# Side-chain substitutions in a nanobody against a pyridoxamine 5'-phosphate oxidase family protein

The surface covered by this nanobody had three main parts: a largely hydrophobic patch on and beside the target's strands, the end of a helix, and the long loop following that helix. The target was a pyridoxamine 5'-phosphate oxidase family protein from Actinomycetota. Nothing was tested at the bench, so every structure and every change in binding is a model's prediction.

Target sequence: MLDPQIRDLAQAKNFAALTVIPASGHPMTHVMWVDADDEHILINTDIDRAKAKAMDADPRVTVAIWDAENPYRYAEVRGRVVSSVAGQEAADHINKLAGKYVGGPYTFGPTDSRVLYRIEPIRQRMM

Starting nanobody sequence: QVQLQESGGGLVQAGGSLRLSCTTSGRTSSILNVSWFRQAPGEEREFVGAINVDDGRTYYADSVKGRFTISRDNAKNTFYLQMNSLKTEDTAVYYCAAITGRRDSPPSLRIYWGQGTQVTVSS

The predicted pose of the binder on its target:
């Protein structure tokens, strides 16, 4: 179950570093928009991106989330991708994220190729 | 790195039309979209519409659909907001914004704002 403090950090207007394991085995880290529900960290990306392909092939991920107003306050979630959803649910979610971060709908590309990844926490720390 | 300047605001009677311009300069090749926002006194800034610069797709808030049109000039550095069938509720300061960065890394996105131009719709 996701720690409520970490859920709140992910739901606020903060950035996250997502680390995935591509086929090469060398970890790849990208700074991402982030969200959460009560159980999972939520990540939305385009199906054609390397991070999506990595998560589809290997569910092991690490997510670091820091407080934008106090960067010394941060969380680390070692997690596992437990679902990936495309279609309208993923499109609705990227529009929700765009509302949080940029104040309007997602207009930077198509939403019909977005995928919503749900990440189950295995180990989690709040600093 | 990107500068935006709005123009074309003013006073117009309800039912009338007005065309706003947004001229971009600087590192304009990094622009992913140009968006229009508006802010009425005492209100939060609200999204009006946007154009994706790669594919030309346009987006509009429900409150302006069918009345407002976004376009881009042939030189690709000026964007227009054509506002038709104006209502008193459209009175606001209108801002254009450019969003730059990489679409595959949303936190790399940067928003550059213009100074705003006043639109006043009288009854």
């Amino acid at each position: 179950m996701l720690d409520p403090q970490i859920r709140d950090l992910a739901q606020a207007k903060n950035f996250a570093a997502l680390t995935v394991i591509p086929a090469s085995g060398h970890p790849m880290t990208h700074v991402m928009w982030v969200d959460a529900d009560d159980e999972h960290i939520l990540i939305n990306t385009d199906i054609d991106r390397a991070k999506a392909k990595a998560m589809d092939a290997d569910p092991r991920v690490t997510v670091a989330i820091w407080d934008a107003e106090n960067p010394y306050r941060y969380a680390e979630v070692r997690g596992r991708v437990v679902s990936s959803v495309a279609g309208q649910e993923a499109a609705d979610h990227i529009n929700k994220l765009a509302g949080k971060y940029v104040g309007g709908p997602y207009t930077f590309g198509p939403t019909d190729s977005r995928v919503l990844y749900r990440i189950e926490p295995i180990r989690q720390r709040m600093m | 790195q990107v500068q935006l300047q709005e123009s074309g605001g003013g006073l117009v009677q309800a039912g009338g039309s007005l065309r706003l311009s947004c001229t971009t300069s600087g590192r304009t090749s990094s622009i992913l979209n140009v968006s229009w926002f508006r802010q009425a006194p005492g209100e939060e800034r609200e999204f009006v519409g946007a154009i994706n610069v790669d594919d030309g797709r346009t987006y509009y808030a429900d409150s302006v659909k069918g009345r407002f049109t976004i376009s881009r000039d042939n030189a690709k550095n000026t964007f227009y907001l054509q506002m038709n069938s104006l209502k008193t509720e459209d009175t606001a300061v209108y801002y254009c914004a450019a969003i730059t960065g990489r679409r595959d890394s949303p936190p790399s996105l940067r928003i550059y704002w213009g100074q705003g131009t006043q639109v006043t719709v009288s009854s």

Residues are numbered sequentially along each chain, without an antibody numbering scheme. On the target, the patch comprised F15, V31, M32 and W33, the helix ended at V102, and the covered stretch of loop ran from G103 to P110.

The starting nanobody met the patch with P106, P107 and L109 of CDR3, its third binding loop, and met the helix with I111. Its framework residues F37 and F47 lay against target G103 to P105, while all three CDRs converged on target T107 and F108. Binder D104 formed a salt bridge with target R49.

## R103->I

The substitution R103->I, in CDR3, was predicted to improve binding greatly over the starting design. The arginine had rested against target F108 and hydrogen-bonded to its backbone. Isoleucine gave up that bond but stayed against the ring, suggesting that a compact hydrophobic side chain suited this aromatic neighbor better than a long, charged one.

Other contacts adjusted too. Binder I99 reached target V102 and binder P106 gained target F15 and M32, while binder P107 left target M32 and W33 and binder D104 eased away from target R49. This design became the current lead.

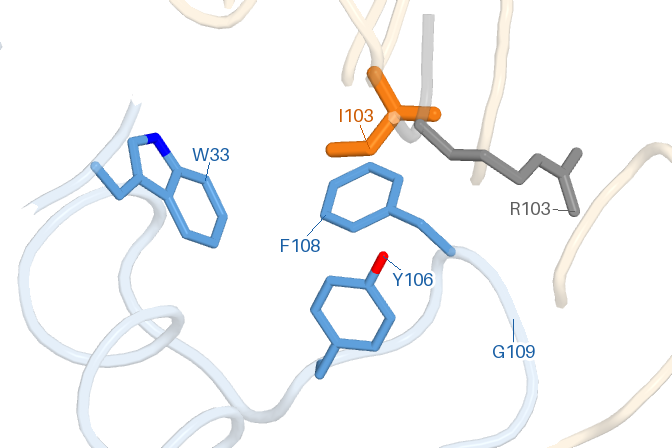
R103->I, with the old side chain in gray, the new one in orange, and target W33, Y106, F108 and G109 in blue. Dashes in these pictures mark polar contacts in a single prediction; some don't hold up in repeat predictions, and the text doesn't count them.

## D104->T

With D104->T at the next CDR3 position, the design came out ahead in the prediction. The aspartate by now only grazed target R49, and threonine did the same. The visible difference was next door, where binder I103 gained contact with target W33. Threonine may have helped by adjusting the loop's shape, since its branched side chain restricts the backbone. The substitution was carried forward.

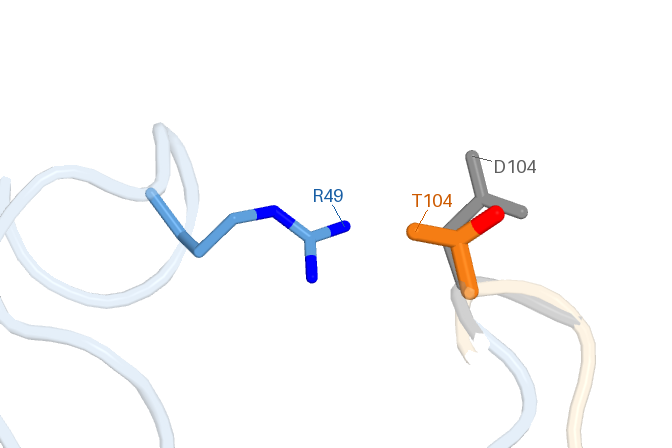
D104->T beside target R49.

## Y59->R and T104->H

Pairing Y59->R in CDR2 with T104->H in CDR3 gave a large predicted loss. In the current lead, binder Y59 lay against target T107 and binder T104 brushed target R49. The variant could not be placed reliably on the target, so its contacts were unknown. Losing the tyrosine ring was a plausible cause, but this design could not separate the two substitutions. Neither was kept.

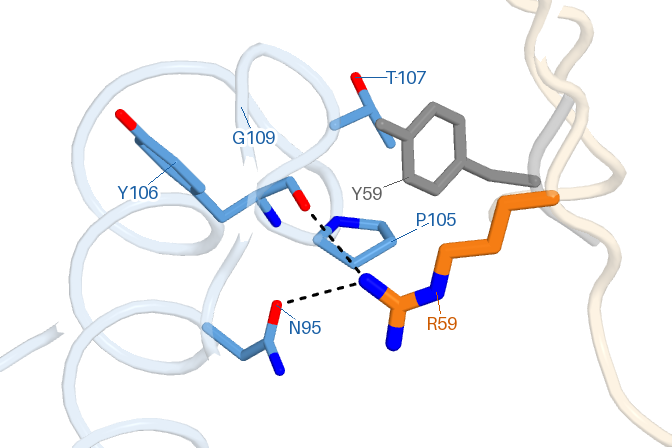
Y59->R with target N95, P105, Y106, T107 and G109.

## L109->T

In CDR3, L109->T was computed to be strongly unfavorable. The leucine had only skimmed target W33 and V102, and threonine made no consistent contact. Such a small change in contacts hardly explained the result. Leucine's hydrophobic bulk may have supported the conformation of CDR3 itself, and the current lead retained it.

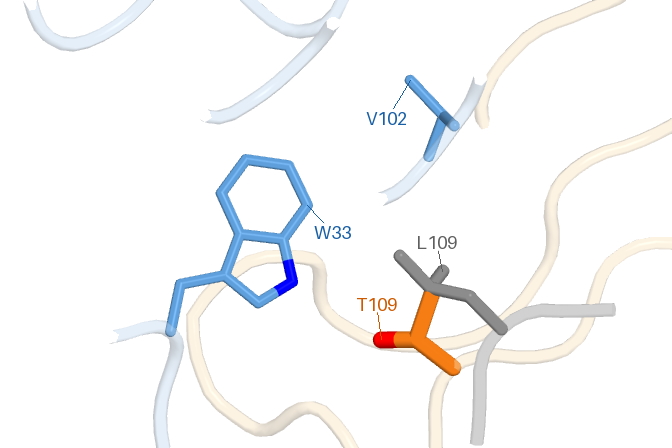
L109->T near target W33 and V102.

## I103->E

Placing a negative charge in CDR3 with I103->E was predicted to diminish binding sharply. Isoleucine had touched both target W33 and F108. Glutamate kept F108 and lost W33, while forming hydrogen bonds with target Y106 and a salt bridge with target R114. Binder T104 and L109 gained contacts as well, although binder P106 lost target F15.

New bonds do not guarantee a better interface. A carboxylate must shed water to enter one, and that cost, together with the lost hydrophobic contacts, may have outweighed the gains. Isoleucine stayed.

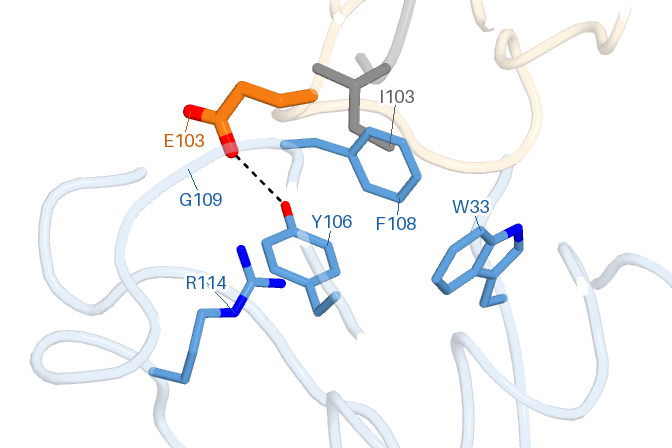
I103->E among target W33, Y106, F108, G109 and R114.

## P106->I

The CDR3 substitution P106->I came out behind the current lead in the prediction. Isoleucine covered the same target residues as proline: F15, M32 and W33. However, binder I103 lost target W33 and binder P107 lost target F15, even as binder N52 gained a hydrogen bond to the backbone of target F108. Proline's ring constrains the backbone, so it probably helped position its neighbors. It was retained.

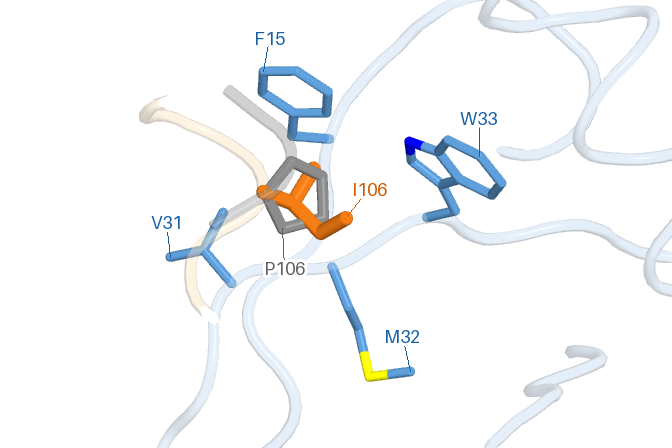
P106->I against target F15, V31, M32 and W33.

## L109->G

Removing a CDR3 side chain through L109->G was predicted to impair binding severely. Leucine's light touch on target W33 and V102 disappeared, while binder N33 gained a hydrogen bond to the backbone of target T107 and contact with target F108. As with threonine, the contacts did not account for the size of the loss. Both results fitted a structural role for leucine, which remained in place.

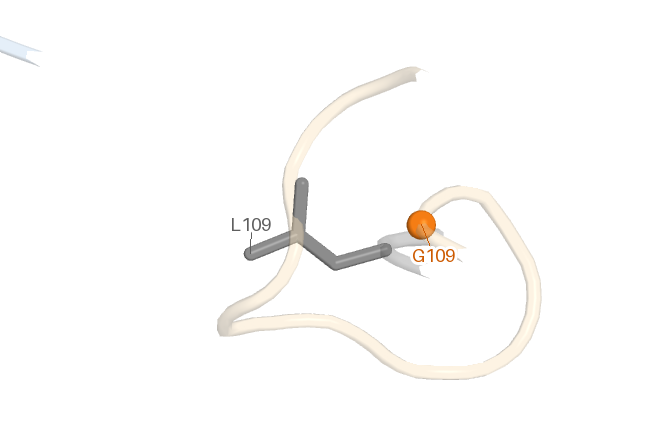
L109->G, with the old binder laid onto the new pose and no target residue near enough to draw.

## P106->M

A predicted loss followed from P106->M in CDR3. Where proline had spanned target F15, M32 and W33, methionine reached only W33. Binder L109 gained target F108, but binder I103 again lost target W33. Hydrophobicity alone seemed insufficient at this position, since neither a branched nor a flexible side chain matched proline. The current lead was unchanged.

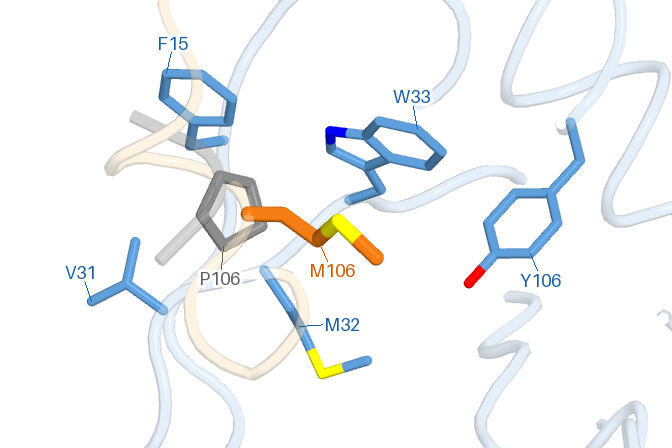
P106->M with target F15, V31, M32, W33 and Y106.

## A50->L

The design carrying A50->L in CDR2 came out far behind in the prediction. Alanine's methyl group had sat against target T107 in the current lead, and the leucine variant had no dependable modelled position on the target. The larger side chain may have crowded the space occupied by the target loop, although this could not be confirmed from contacts. Alanine was kept.

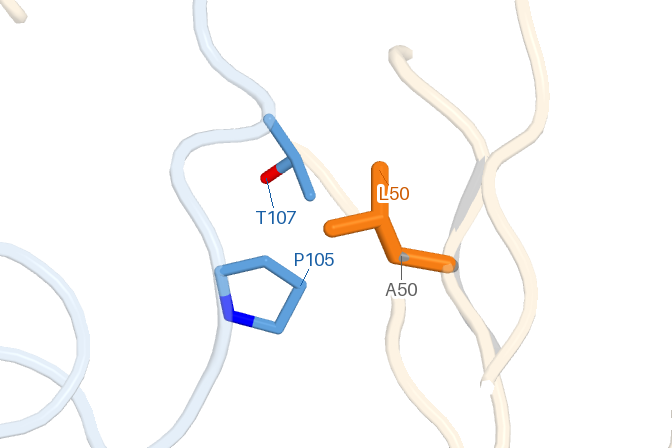
A50->L near target P105 and T107, with the variant laid onto the earlier design's pose.

## I99->L

Exchanging isomers in CDR3 with I99->L was computed to be unfavorable. Both side chains touched target V102 and F108, so the contacts offered no explanation. Isoleucine branches closer to the backbone than leucine and may have fitted the local shape better. The substitution was dropped.

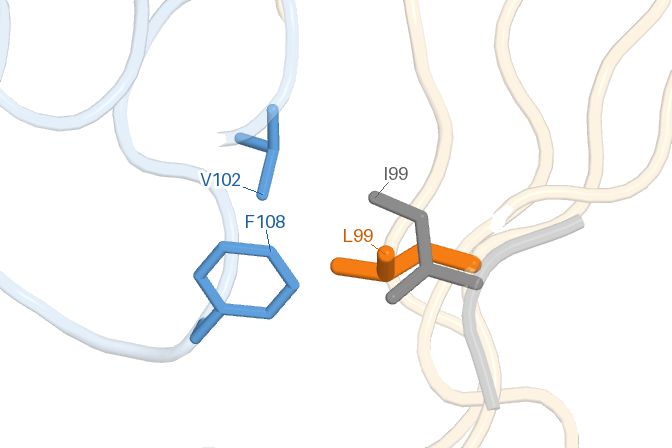
I99->L beside target V102 and F108.

## Y59->N

On its own, Y59->N in CDR2 produced a large predicted loss. Tyrosine had offered a broad surface to target T107, and with asparagine the model found no trustworthy arrangement of the complex. This design isolated position 59, as the earlier arginine design had not. Both were consistent with a need for the aromatic ring, and tyrosine stayed.

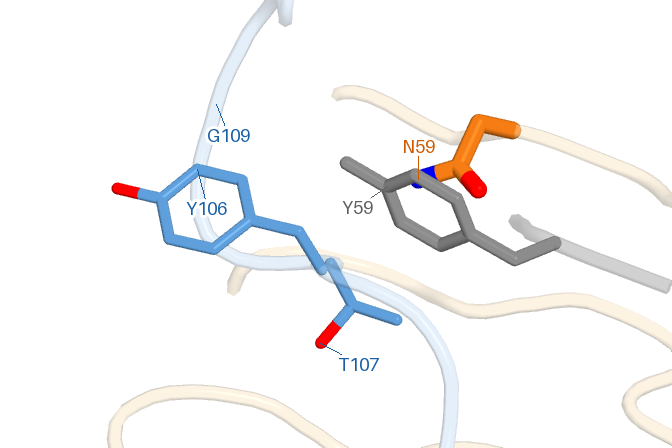
Y59->N with target Y106, T107 and G109.

## I103->W

Enlarging a CDR3 side chain with I103->W was predicted to diminish binding greatly. Tryptophan kept target F108 but left W33, extending to target G109 and P110 and making a backbone hydrogen bond with target Y106. The nanobody shifted on the target. Despite some new contacts elsewhere, binder I99 lost target V102, and binder P106 and P107 both lost target F15.

Taken with arginine and glutamate, this suggested that position 103 needed moderate size as well as hydrophobicity. The current lead kept isoleucine.

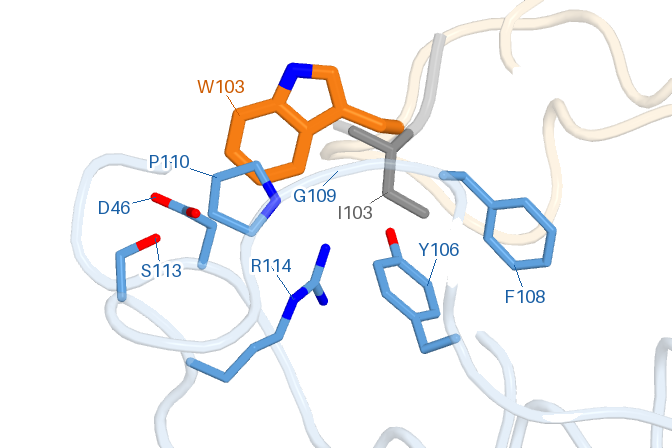
I103->W near target Y106, F108, G109 and P110, with the old binder laid onto the new pose.

## N33->I and R102->D

Together, N33->I in CDR1 and R102->D in CDR3 were predicted to boost binding. Binder N33 had hydrogen-bonded to target T107, whereas isoleucine nestled against both T107 and F108. Target F108 also gained a contact from binder L109 and a hydrogen bond from binder N52 to its backbone.

Neither arginine nor aspartate at binder position 102 touched the target consistently. Better hydrophobic enclosure of target F108 was a reasonable explanation, but the charge reversal could have influenced CDR3, so neither substitution could take the credit alone. Both passed into the current lead.

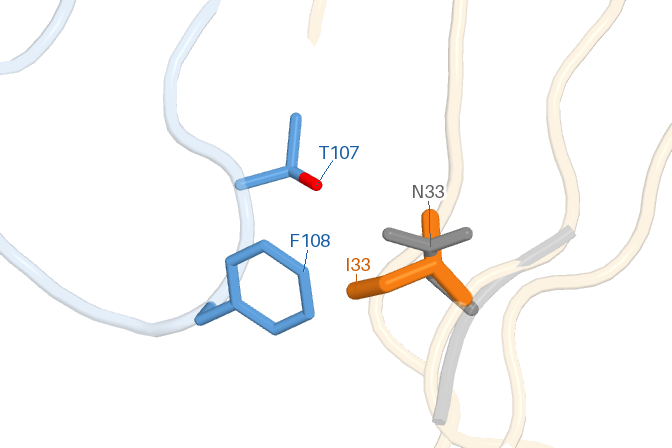
N33->I beside target T107 and F108.

## P106->F and I111->P

The CDR3 pair P106->F and I111->P was computed to be highly unfavorable. Phenylalanine touched only target V31, in place of F15, M32 and W33, and the new proline lost isoleucine's contact with target V102. Binder L109 gained target W33, but binder I103 left both its aromatic partners and binder P107 left target F15. Removing one proline and adding another probably reshaped the loop, though their separate effects were unknown. Neither substitution was carried forward.

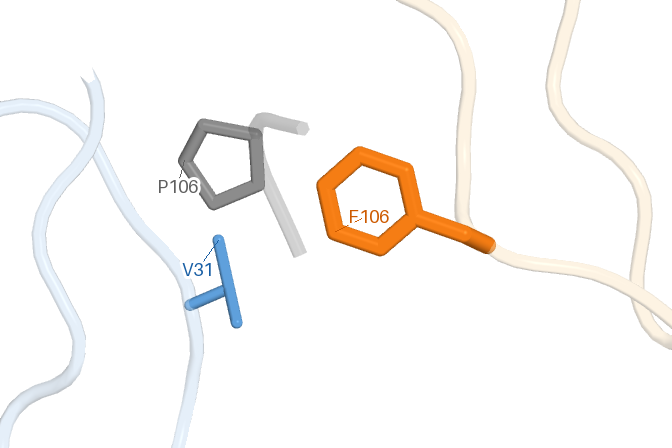
P106->F near target V31, with the old binder laid onto the new pose.

## N52->R

In CDR2, N52->R was predicted to impair binding. Asparagine had hydrogen-bonded to the backbone of both target T107 and F108. Arginine preserved the bond to T107 but merely leaned against F108. The short amide seemed better matched to this stretch of backbone than a long, charged side chain, and it was retained.

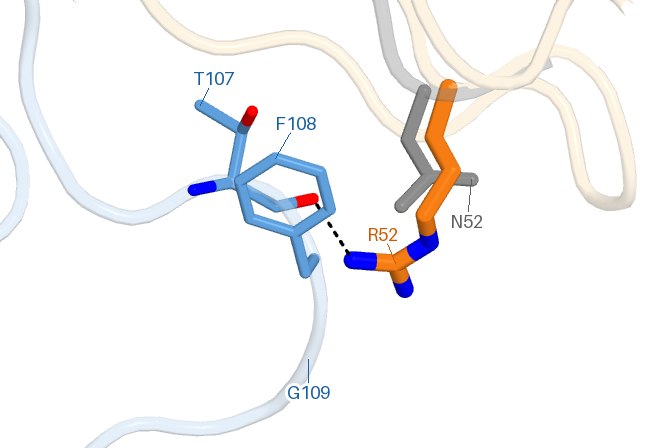
N52->R with target T107, F108 and G109.

## The resulting design and what the predictions favored

The best design of the series carried N33->I, R102->D, R103->I and D104->T. It came out far ahead of the starting nanobody in the prediction, and its interface was modelled with confidence.

Final nanobody sequence: QVQLQESGGGLVQAGGSLRLSCTTSGRTSSILIVSWFRQAPGEEREFVGAINVDDGRTYYADSVKGRFTISRDNAKNTFYLQMNSLKTEDTAVYYCAAITGDITSPPSLRIYWGQGTQVTVSS

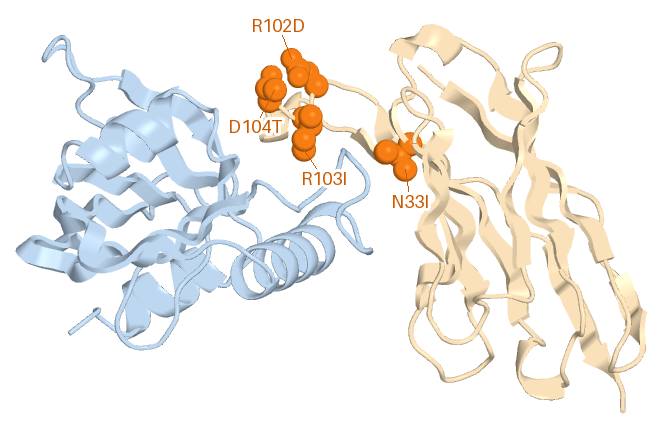
The whole final complex, with the target in pale blue, the binder in pale orange, and side chains that differ from the start as orange spheres.

The predictions favored a binder that surrounded target F108 with aliphatic side chains, here L32, I33, I99, I103 and L109, with I103 also reaching target W33. Around target T107 they favored a small residue at binder position 50, tyrosine at 59, and asparagine at 52 to bond with the target backbone. Binder P106 and P107 covered the hydrophobic patch, I99 and I111 met target V102, and the unvaried framework residues F37 and F47 lay along the start of the target loop. Threonine was preferred to aspartate at binder position 104, despite little direct contact.

The changes to avoid, according to the predictions, were charge or great bulk at binder position 103, replacement of proline at 106, a smaller residue at 109, leucine at 50 or 99, arginine at 52, and loss of the ring at 59. Overall, the modelled surface favored closely fitting hydrophobic side chains on a CDR3 that held its shape, with a short polar side chain where the target's backbone offered hydrogen bonds.